The surface that this nanobody covers is mostly helical, with loops along its edge, and mixes exposed hydrophobic side chains with acidic, basic and amide groups. It belongs to a helix-turn-helix transcriptional regulator from Shewanella, of which the sequence here may be a single domain. Nothing has been tested at the bench: all structures and all effects on binding come from computation.

Target: MPSDRVNQSIEFDINPLIGITDMCAALQKSRATVHRWVKTQKLIAPVYRNRRTLGWCPNEFKRWLSSQDNAPKH

Starting nanobody: EVQLVESGGGVVQPGGSLRLSCVASRIISGINVMAWYRQTPGNQRDWLATIFSPRVTDYADSVKGRFTVSRDNAKNTVYLQMNSLRPEDTALYYCRDELNRYWGQGTLVTVSS

Predicted complex (target, then binder):
């Protein structure tokens, strides 16, 4: 199991992850589409723990958004 | 189509504060992933801060602790609160819709004594 960030109780040191609701809103896509995009590697993978999706790292999502600047839209 | 309009720029002394606003004129949706950048003459635009949701933000090291990005979805507005301003913060400040790749026209901030 990957090491979790131990400091969920120390909120100032943890960059909050982007949750599924926020990701759907940010991409303007359904949960089914977001899940499909992760499975097909169209979207970056979220952080997982115990088979649960915790959310996406903001830095990785920013990099993904930037890489889409020159790609055709779906 | 989205149009972004920044405001709140001006002249301020070192150590002062300003709050910038960025109003999005979207018809059918609220603001998405929004970011602030700044640009000095002869240089590329530098990323400063991103707000992914009301709770999730990220900052460049150069402004962390001094700048705060926030949003009011009811007003389709993103804010940049700038505290402890320094002369090197003098720049043209832009907001950007990161999903749709729209830029605002910019608002000028001048920090000088």
């Amino acid at each position: 199991m990957p090491s979790d960030r131990v400091n969920q109780s120390i909120e100032f040191d943890i960059n909050p992850l982007i949750g599924i609701t926020d990701m759907c809103a940010a991409l303007q896509k359904s949960r089914a589409t977001v899940h499909r995009w992760v499975k097909t590697q169209k979207l970056i993978a979220p952080v997982y723990r115990n088979r649960r999706t915790l959310g996406w790292c903001p830095n990785e999502f920013k990099r993904w958004l930037s890489s889409q600047d020159n790609a055709p839209k779906h | 189509e989205v149009q972004l309009v920044e405001s709140g720029g001006g002249v301020v002394q070192p150590g002062g504060s300003l709050r910038l606003s960025c109003v999005a004129s979207r018809i059918i949706s609220g603001i998405n992933v929004m970011a602030w950048y700044r640009q000095t003459p002869g240089n590329q635009r530098d990323w400063l801060a991103t707000i992914f949701s009301p709770r999730v933000t990220d900052y460049a090291d150069s402004v962390k602790g001094r700048f705060t990005v926030s949003r009011d979805n009811a007003k389709n507005t993103v804010y940049l609160q700038m505290n402890s301003l320094r002369p090197e913060d003098t720049a043209l400040y832009y907001c950007r819709d990161e999903l749709n790749r729209y830029w605002g026209q910019g608002t000028l901030v001048t920090v000088s004594s």

Residues are numbered sequentially along each chain, not by an antibody scheme. At the start, CDR1 lies by target A26, Q28 and L65, CDR2 covers target I18, D22, P58, F61 and K62, and CDR3 reaches target L27, Q68 and D69. Every change is made in the binder, and each mutant is compared with the parent, the best design up to that point.

Mutant 1, N32I/S53M/E98P, replaces an asparagine resting against target Q28, a serine hydrogen-bonded to target D22 and a glutamate grazing target L65. The combination is predicted to be harmful. No reliable binding mode emerges, so the new contacts are unknown. Methionine cannot supply the serine's hydroxyl and proline may distort CDR3, but neither can be singled out.

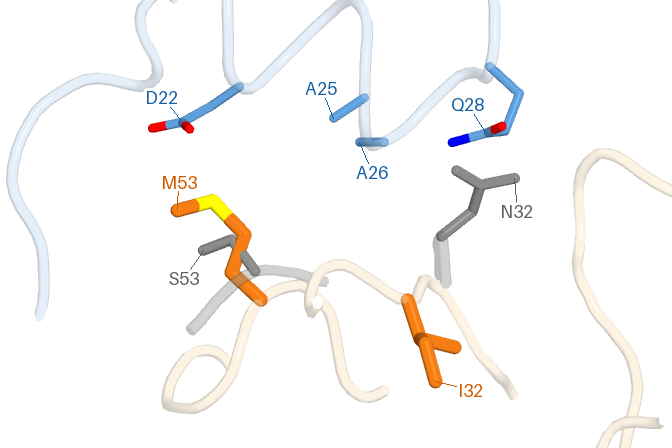
N32I and S53M near target D22, A25, A26 and Q28, with old side chains in gray, new ones in orange and target residues in blue. These views use one predicted model apiece and draw its polar contacts as dashes; some don't hold up in repeat predictions, and the text doesn't count them.

Mutant 2 is N32G/D58I. Binder N32 lies against target Q28, and binder D58 forms a salt bridge with target K62. The pair is predicted to be strongly beneficial and becomes the parent. Binder G32 only skims target A25, A26 and Q28, while binder I58 settles against target P58, N59 and K62. Covering the proline ring and the lysine's aliphatic stem may be worth more than an exposed ion pair, although the glycine could also contribute by easing the fit of CDR1.

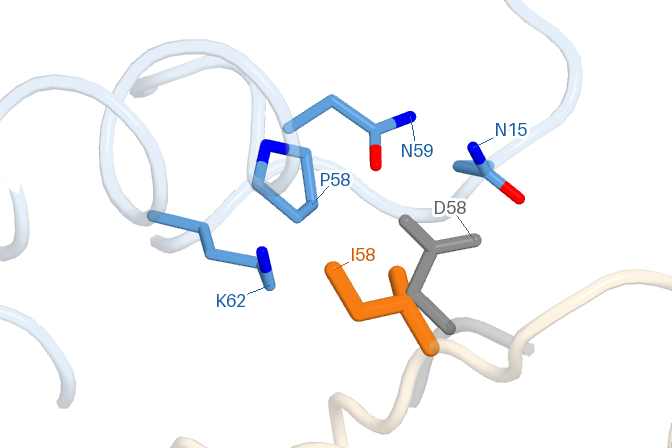
D58I beside target N15, P58, N59 and K62.

In mutant 3, I28S/T57S/I58T, the first two binder residues have no steady contact with the target, whereas the third lies on target P58, N59 and K62. The predicted effect is deleterious. Binder S28 remains out of contact, S57 brushes target N15, and T58 only grazes target N15, P58 and N59. Weaker coverage by the smaller, more polar threonine is a plausible cause.

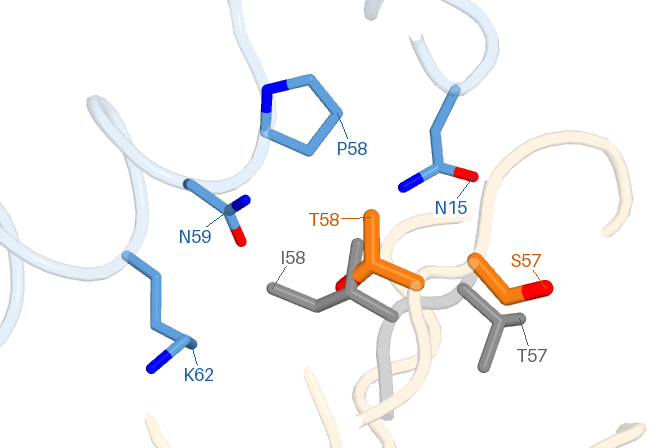
I58T and T57S with target N15, P58, N59 and K62.

Mutant 4, V33P/S53F, alters the valine that contacts target A26 and L65 and the serine that hydrogen-bonds to target D22. These changes are predicted to be harmful. Binder P33 keeps the valine's partners, and F53 leans on target I18 and D22 without the hydrogen bond. Placing an aromatic ring against a carboxylate may be costly, as may the backbone restriction from proline.

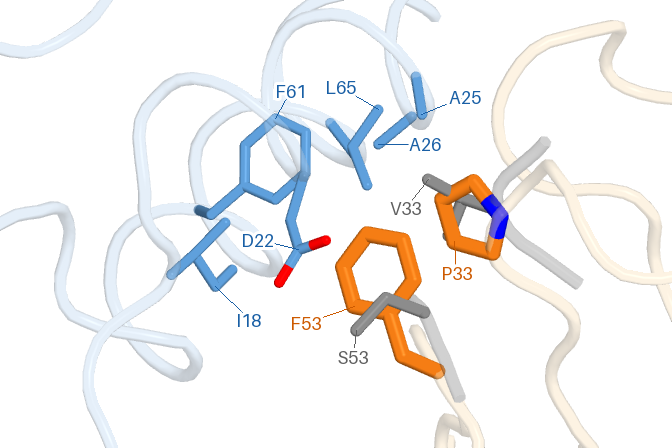
V33P and S53F among target I18, D22, A25, A26, F61 and L65.

Mutant 5 combines F52V/S53G. The parent's F52 sits on target I18, P58 and F61, next to the serine bonded to target D22. The outcome is predicted to be deleterious. Binder V52 no longer reaches target P58, and G53 hardly meets target D22 and A26. Binder V33 picks up target F61 and binder P54 picks up target D22, but binder I58 loses target N59 and K62, and binder L99 loses target Q28. Shrinking both side chains probably underfills the site and shifts the loops.

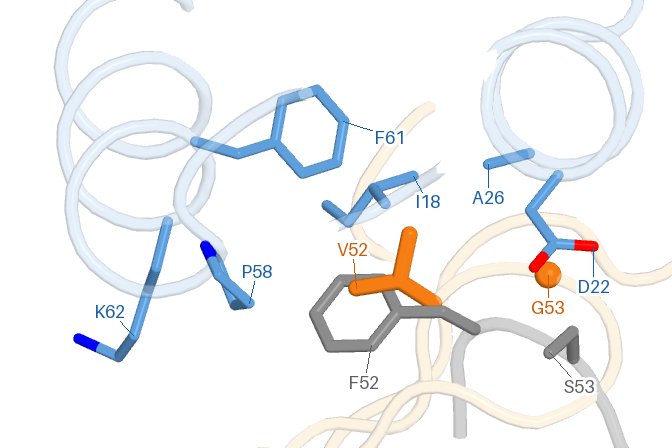
F52V and S53G facing target I18, D22, A26, P58, F61 and K62.

Mutant 6, S29R/T57A, changes a serine touching target Q28 and a threonine with no steady partner on the target. It is predicted to be helpful and takes over as parent. Binder R29 still lies along target Q28, and A57 just reaches target N15. The longer arginine might cover the glutamine better, but the contacts change too little to explain the gain.

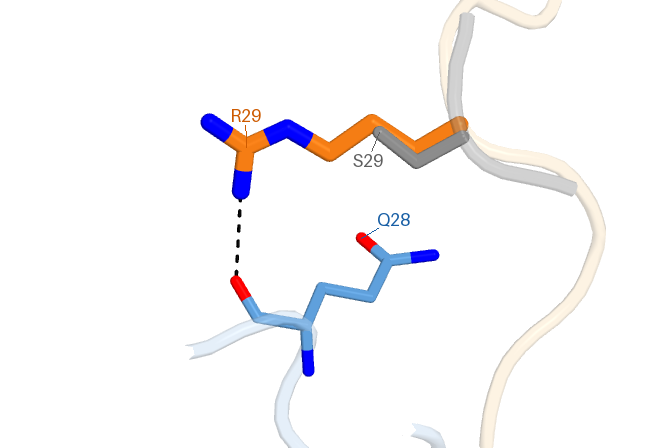
S29R next to target Q28.

Mutant 7 is I58T/N100R. In this parent, binder I58 contacts target N15, P58, N59 and K62, while binder N100 makes no lasting contact. The pair is predicted to be harmful. Binder T58 retains only target P58. Binder R100 hydrogen-bonds to target Q28, binder R29 trades its packing there for a backbone hydrogen bond, and binder F52 gains target K62. These additions apparently fail to offset the lost isoleucine, consistent with mutant 3.

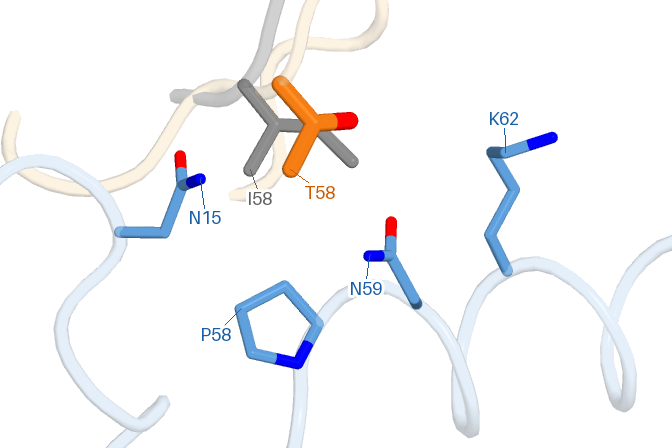
I58T with target N15, P58, N59 and K62.

Mutant 8, E98I/R101I, removes a glutamate in faint contact with target L65 and an arginine that forms a salt bridge with target D69 and a hydrogen bond to the backbone of target Q68. The prediction is that this is severely deleterious. The complex cannot be modelled with confidence. Isoleucine can make neither of the arginine's polar interactions, which is a likely reason, though the change at binder position 98 may share the blame.

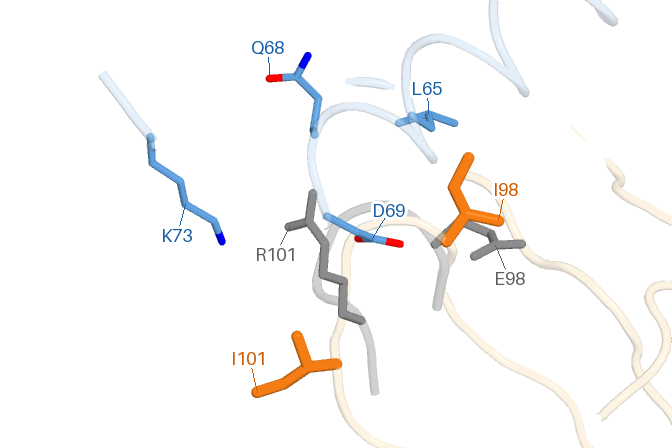
R101I and E98I near target L65, Q68, D69 and K73, with the mutant laid onto the parent's pose.

In mutant 9, I31T/F52L/L99P, the outgoing isoleucine brushes target Q28, the phenylalanine covers target I18, P58 and F61, and the leucine meets target L27 and Q28. Together the changes are predicted to be very harmful. The placement of the binder becomes uncertain. Loss of the aromatic ring and a proline within CDR3 are both credible causes.

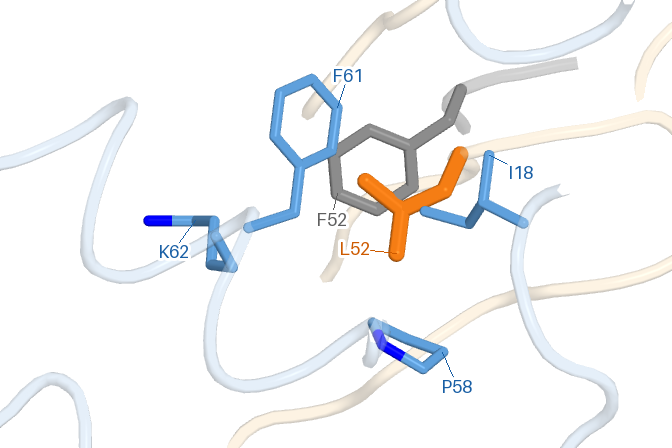
F52L with target I18, P58, F61 and K62.

Mutant 10 is V56I/L99I/R101K. Binder V56 contacts target I18 and P58, binder L99 contacts target L27 and Q28, and binder R101 bonds to target D69 and the backbone of target Q68. The set is predicted to be beneficial, and all three changes pass into the new parent. Binder I56 now rests on target I18 alone, and I99 on target L27 alone. Binder K101 keeps the salt bridge, lies against target Q68 and D69, and hydrogen-bonds to the backbone of target L65. Lysine may fit this helix end better, even though binder E98 now sits near the like-charged target D69 and binder I58 loses target N15.

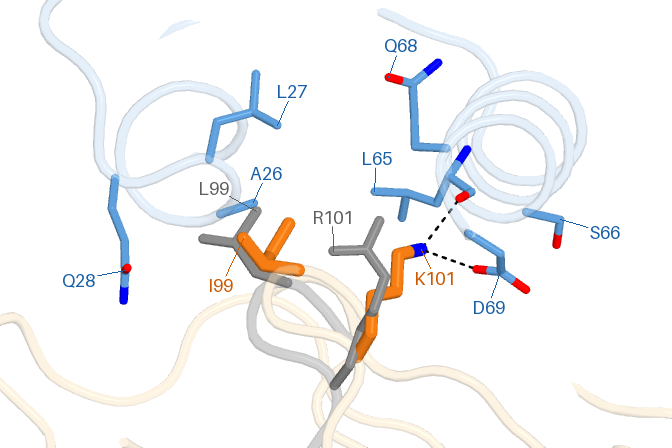
R101K and L99I with target A26, L27, Q28, L65, S66, Q68 and D69.

Mutant 11, I56V/I58V/K101R, alters the isoleucine on target I18, the isoleucine on target P58, N59 and K62, and the lysine linking target L65, Q68 and D69. It is predicted to be harmful. Binder V56 regains target P58, but V58 makes only glancing contact with its former partners. Binder R101 keeps the salt bridge and bonds to the backbone of target Q68 and D69, while binder E98 is no longer close to target D69. The shorter side chain at binder position 58 may account for part of the loss.

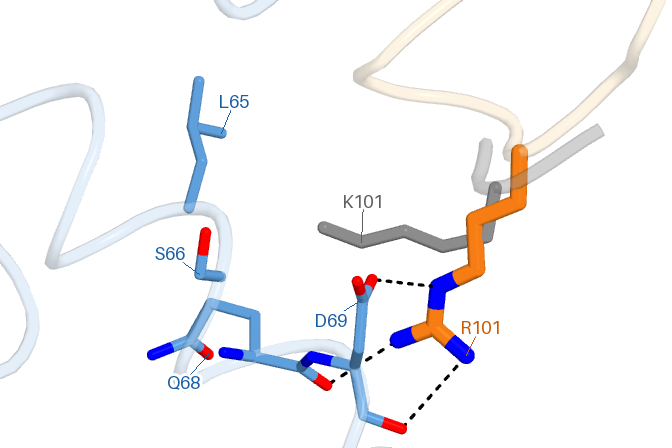
K101R beside target L65, S66, Q68 and D69.

Mutant 12, I56V/K101R, changes the same residues on target I18 and on target L65, Q68 and D69, but leaves binder I58 in place. A deleterious effect is predicted. Binder V56 and R101 make the same contacts as in mutant 11. Since L99I is all that remains of mutant 10, it seems insufficient for that gain, and binder I56, K101 or both probably contribute.

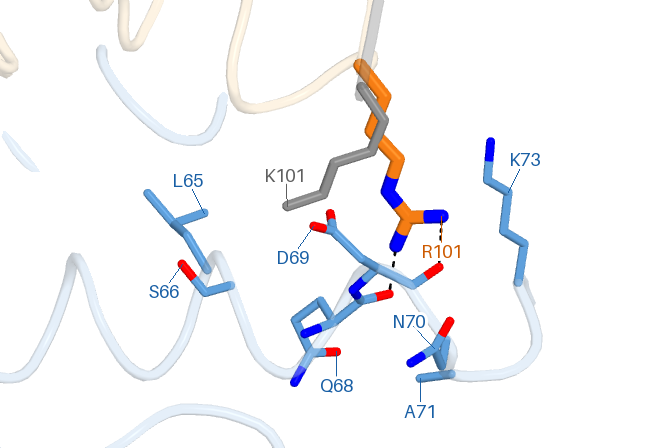
K101R with target L65, S66, Q68, D69, N70, A71 and K73.

Mutant 13 is I56V/I58D, affecting the contact with target I18 and the coverage of target P58, N59 and K62. It is predicted to be strongly deleterious. Binder V56 reaches target I18 and P58, but D58 only skims target N59 and K62, without the starting design's salt bridge. Binder V33 gains target F61, binder K101 loses target Q68, and binder E98 is again clear of target D69. Because the other mutants carrying I56V suffer less, the aspartate is the likelier culprit, putting charge where nonpolar bulk appears to fit.

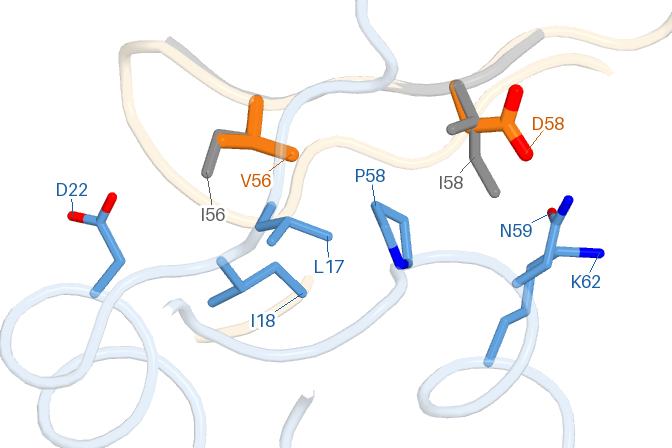
I56V and I58D near target L17, I18, D22, P58, N59 and K62, with the parent laid onto the mutant's pose.

In mutant 14, G30R/T50V/I56R, the original glycine hydrogen-bonds through its backbone to target Q28, the threonine grazes target K62, and the isoleucine lies on target I18. The model predicts these changes to be highly harmful. Binder R30 preserves the backbone bond, although binder R29 loses its packing against target Q28, and V50 presses against target K62. Binder R56 leaves target I18 to lie on target P16 and bond to the backbone of target N15 and P16. Those bonds may be a poor exchange for hydrophobic contact, and losing the glycine may strain CDR1.

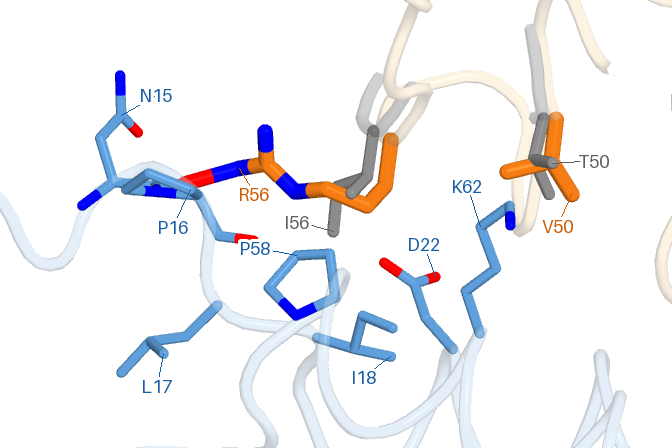
I56R and T50V with target N15, P16, L17, I18, D22, P58 and K62.

Mutant 15, S53Y/I58N, replaces the serine against target D22 and the isoleucine over target P58, N59 and K62. This is predicted to be markedly deleterious. No dependable pose is found. Both changes echo earlier losses, with a bulky residue at binder position 53 and a polar one at 58, so either could be responsible.

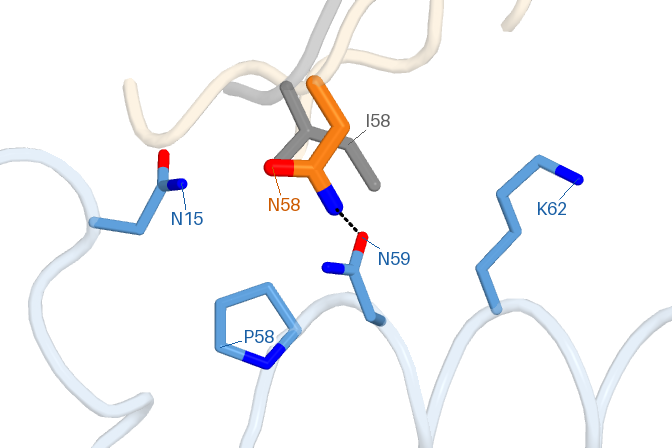
I58N with target N15, P58, N59 and K62.

Mutant 16 is F52W/R96I. Binder F52 covers target I18, P58 and F61, and binder R96 forms a salt bridge with target D69. The predicted result is very harmful. Binder W52 keeps the ring's partners and adds target A26, but I96 has no stable contact. Binder V33 loses target L65 and binder S53 loses target D22, while binder Y37 and E98 engage target K62, the glutamate leaving target D69. The larger ring may displace its neighbors, an effect that cannot be separated from the lost salt bridge.

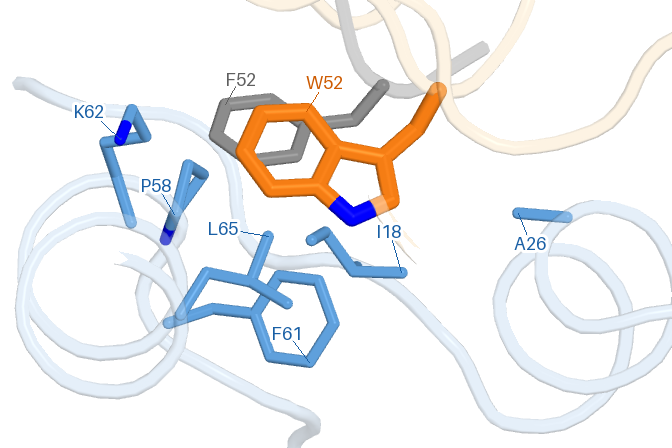
F52W among target I18, A26, P58, F61, K62 and L65.

Mutant 17, G32P/E98D, changes a glycine in light contact with target A25, A26 and Q28 and a glutamate close to target D69. It is predicted to be harmful. Binder P32 brushes only target A26, D98 forms a salt bridge with target K62, and binder Y37 hydrogen-bonds to that lysine. Binder I99 shifts from target L27 to L65. Proline's rigidity or this shift in CDR3 may outweigh the better charge pairing.

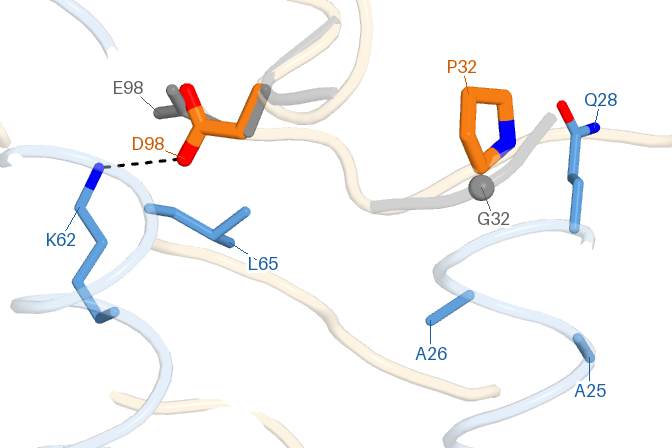
E98D and G32P with target A25, A26, Q28, K62 and L65.

The best design overall is mutant 10, which carries S29R/N32G/V56I/T57A/D58I/L99I/R101K. Its interface is modelled with confidence, and it is predicted to be a large improvement on the starting nanobody.

Final nanobody: EVQLVESGGGVVQPGGSLRLSCVASRIIRGIGVMAWYRQTPGNQRDWLATIFSPRIAIYADSVKGRFTVSRDNAKNTVYLQMNSLRPEDTALYYCRDEINKYWGQGTLVTVSS

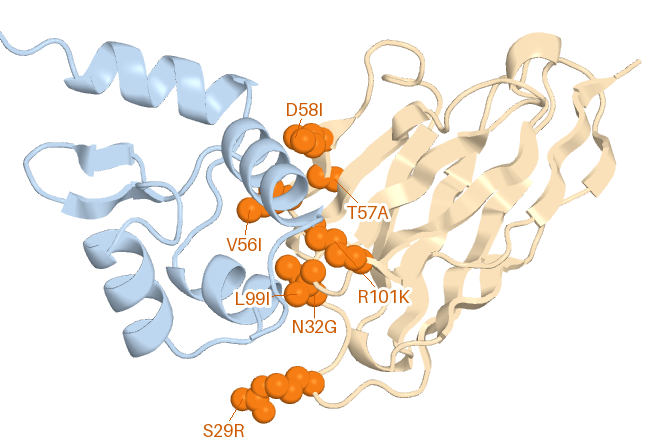
The final complex, with the target in pale blue, the binder in pale orange and side chains that differ from the start as orange spheres.

The predictions favor a well-fitted hydrophobic center, with binder F52 on target I18, P58 and F61, binder I56 on target I18, and binder I58 across target P58, N59 and K62. Position 58 has the most evidence, since every mutant with a shorter or more polar residue there fares worse. Around this center, binder V33 covers target A26 and L65, binder I99 meets target L27, and framework W47 lies against target K62. The acidic edge at target D69 appears to want positive charge, supplied by binder R96 and K101. Target D22 seems best met by a small serine at binder position 53, and target Q28 by binder R29 and the backbone of G30, with glycine nearby at position 32.

The predictions disfavor resizing binder F52, adding bulk at position 53, placing charge at 56 or 58, removing the basic residues of CDR3, and introducing proline into CDR1 or CDR3. Each of these preferences is inferred from combined changes. Across the mutants, a new hydrogen bond or salt bridge tends not to make up, in the models, for disturbed hydrophobic packing.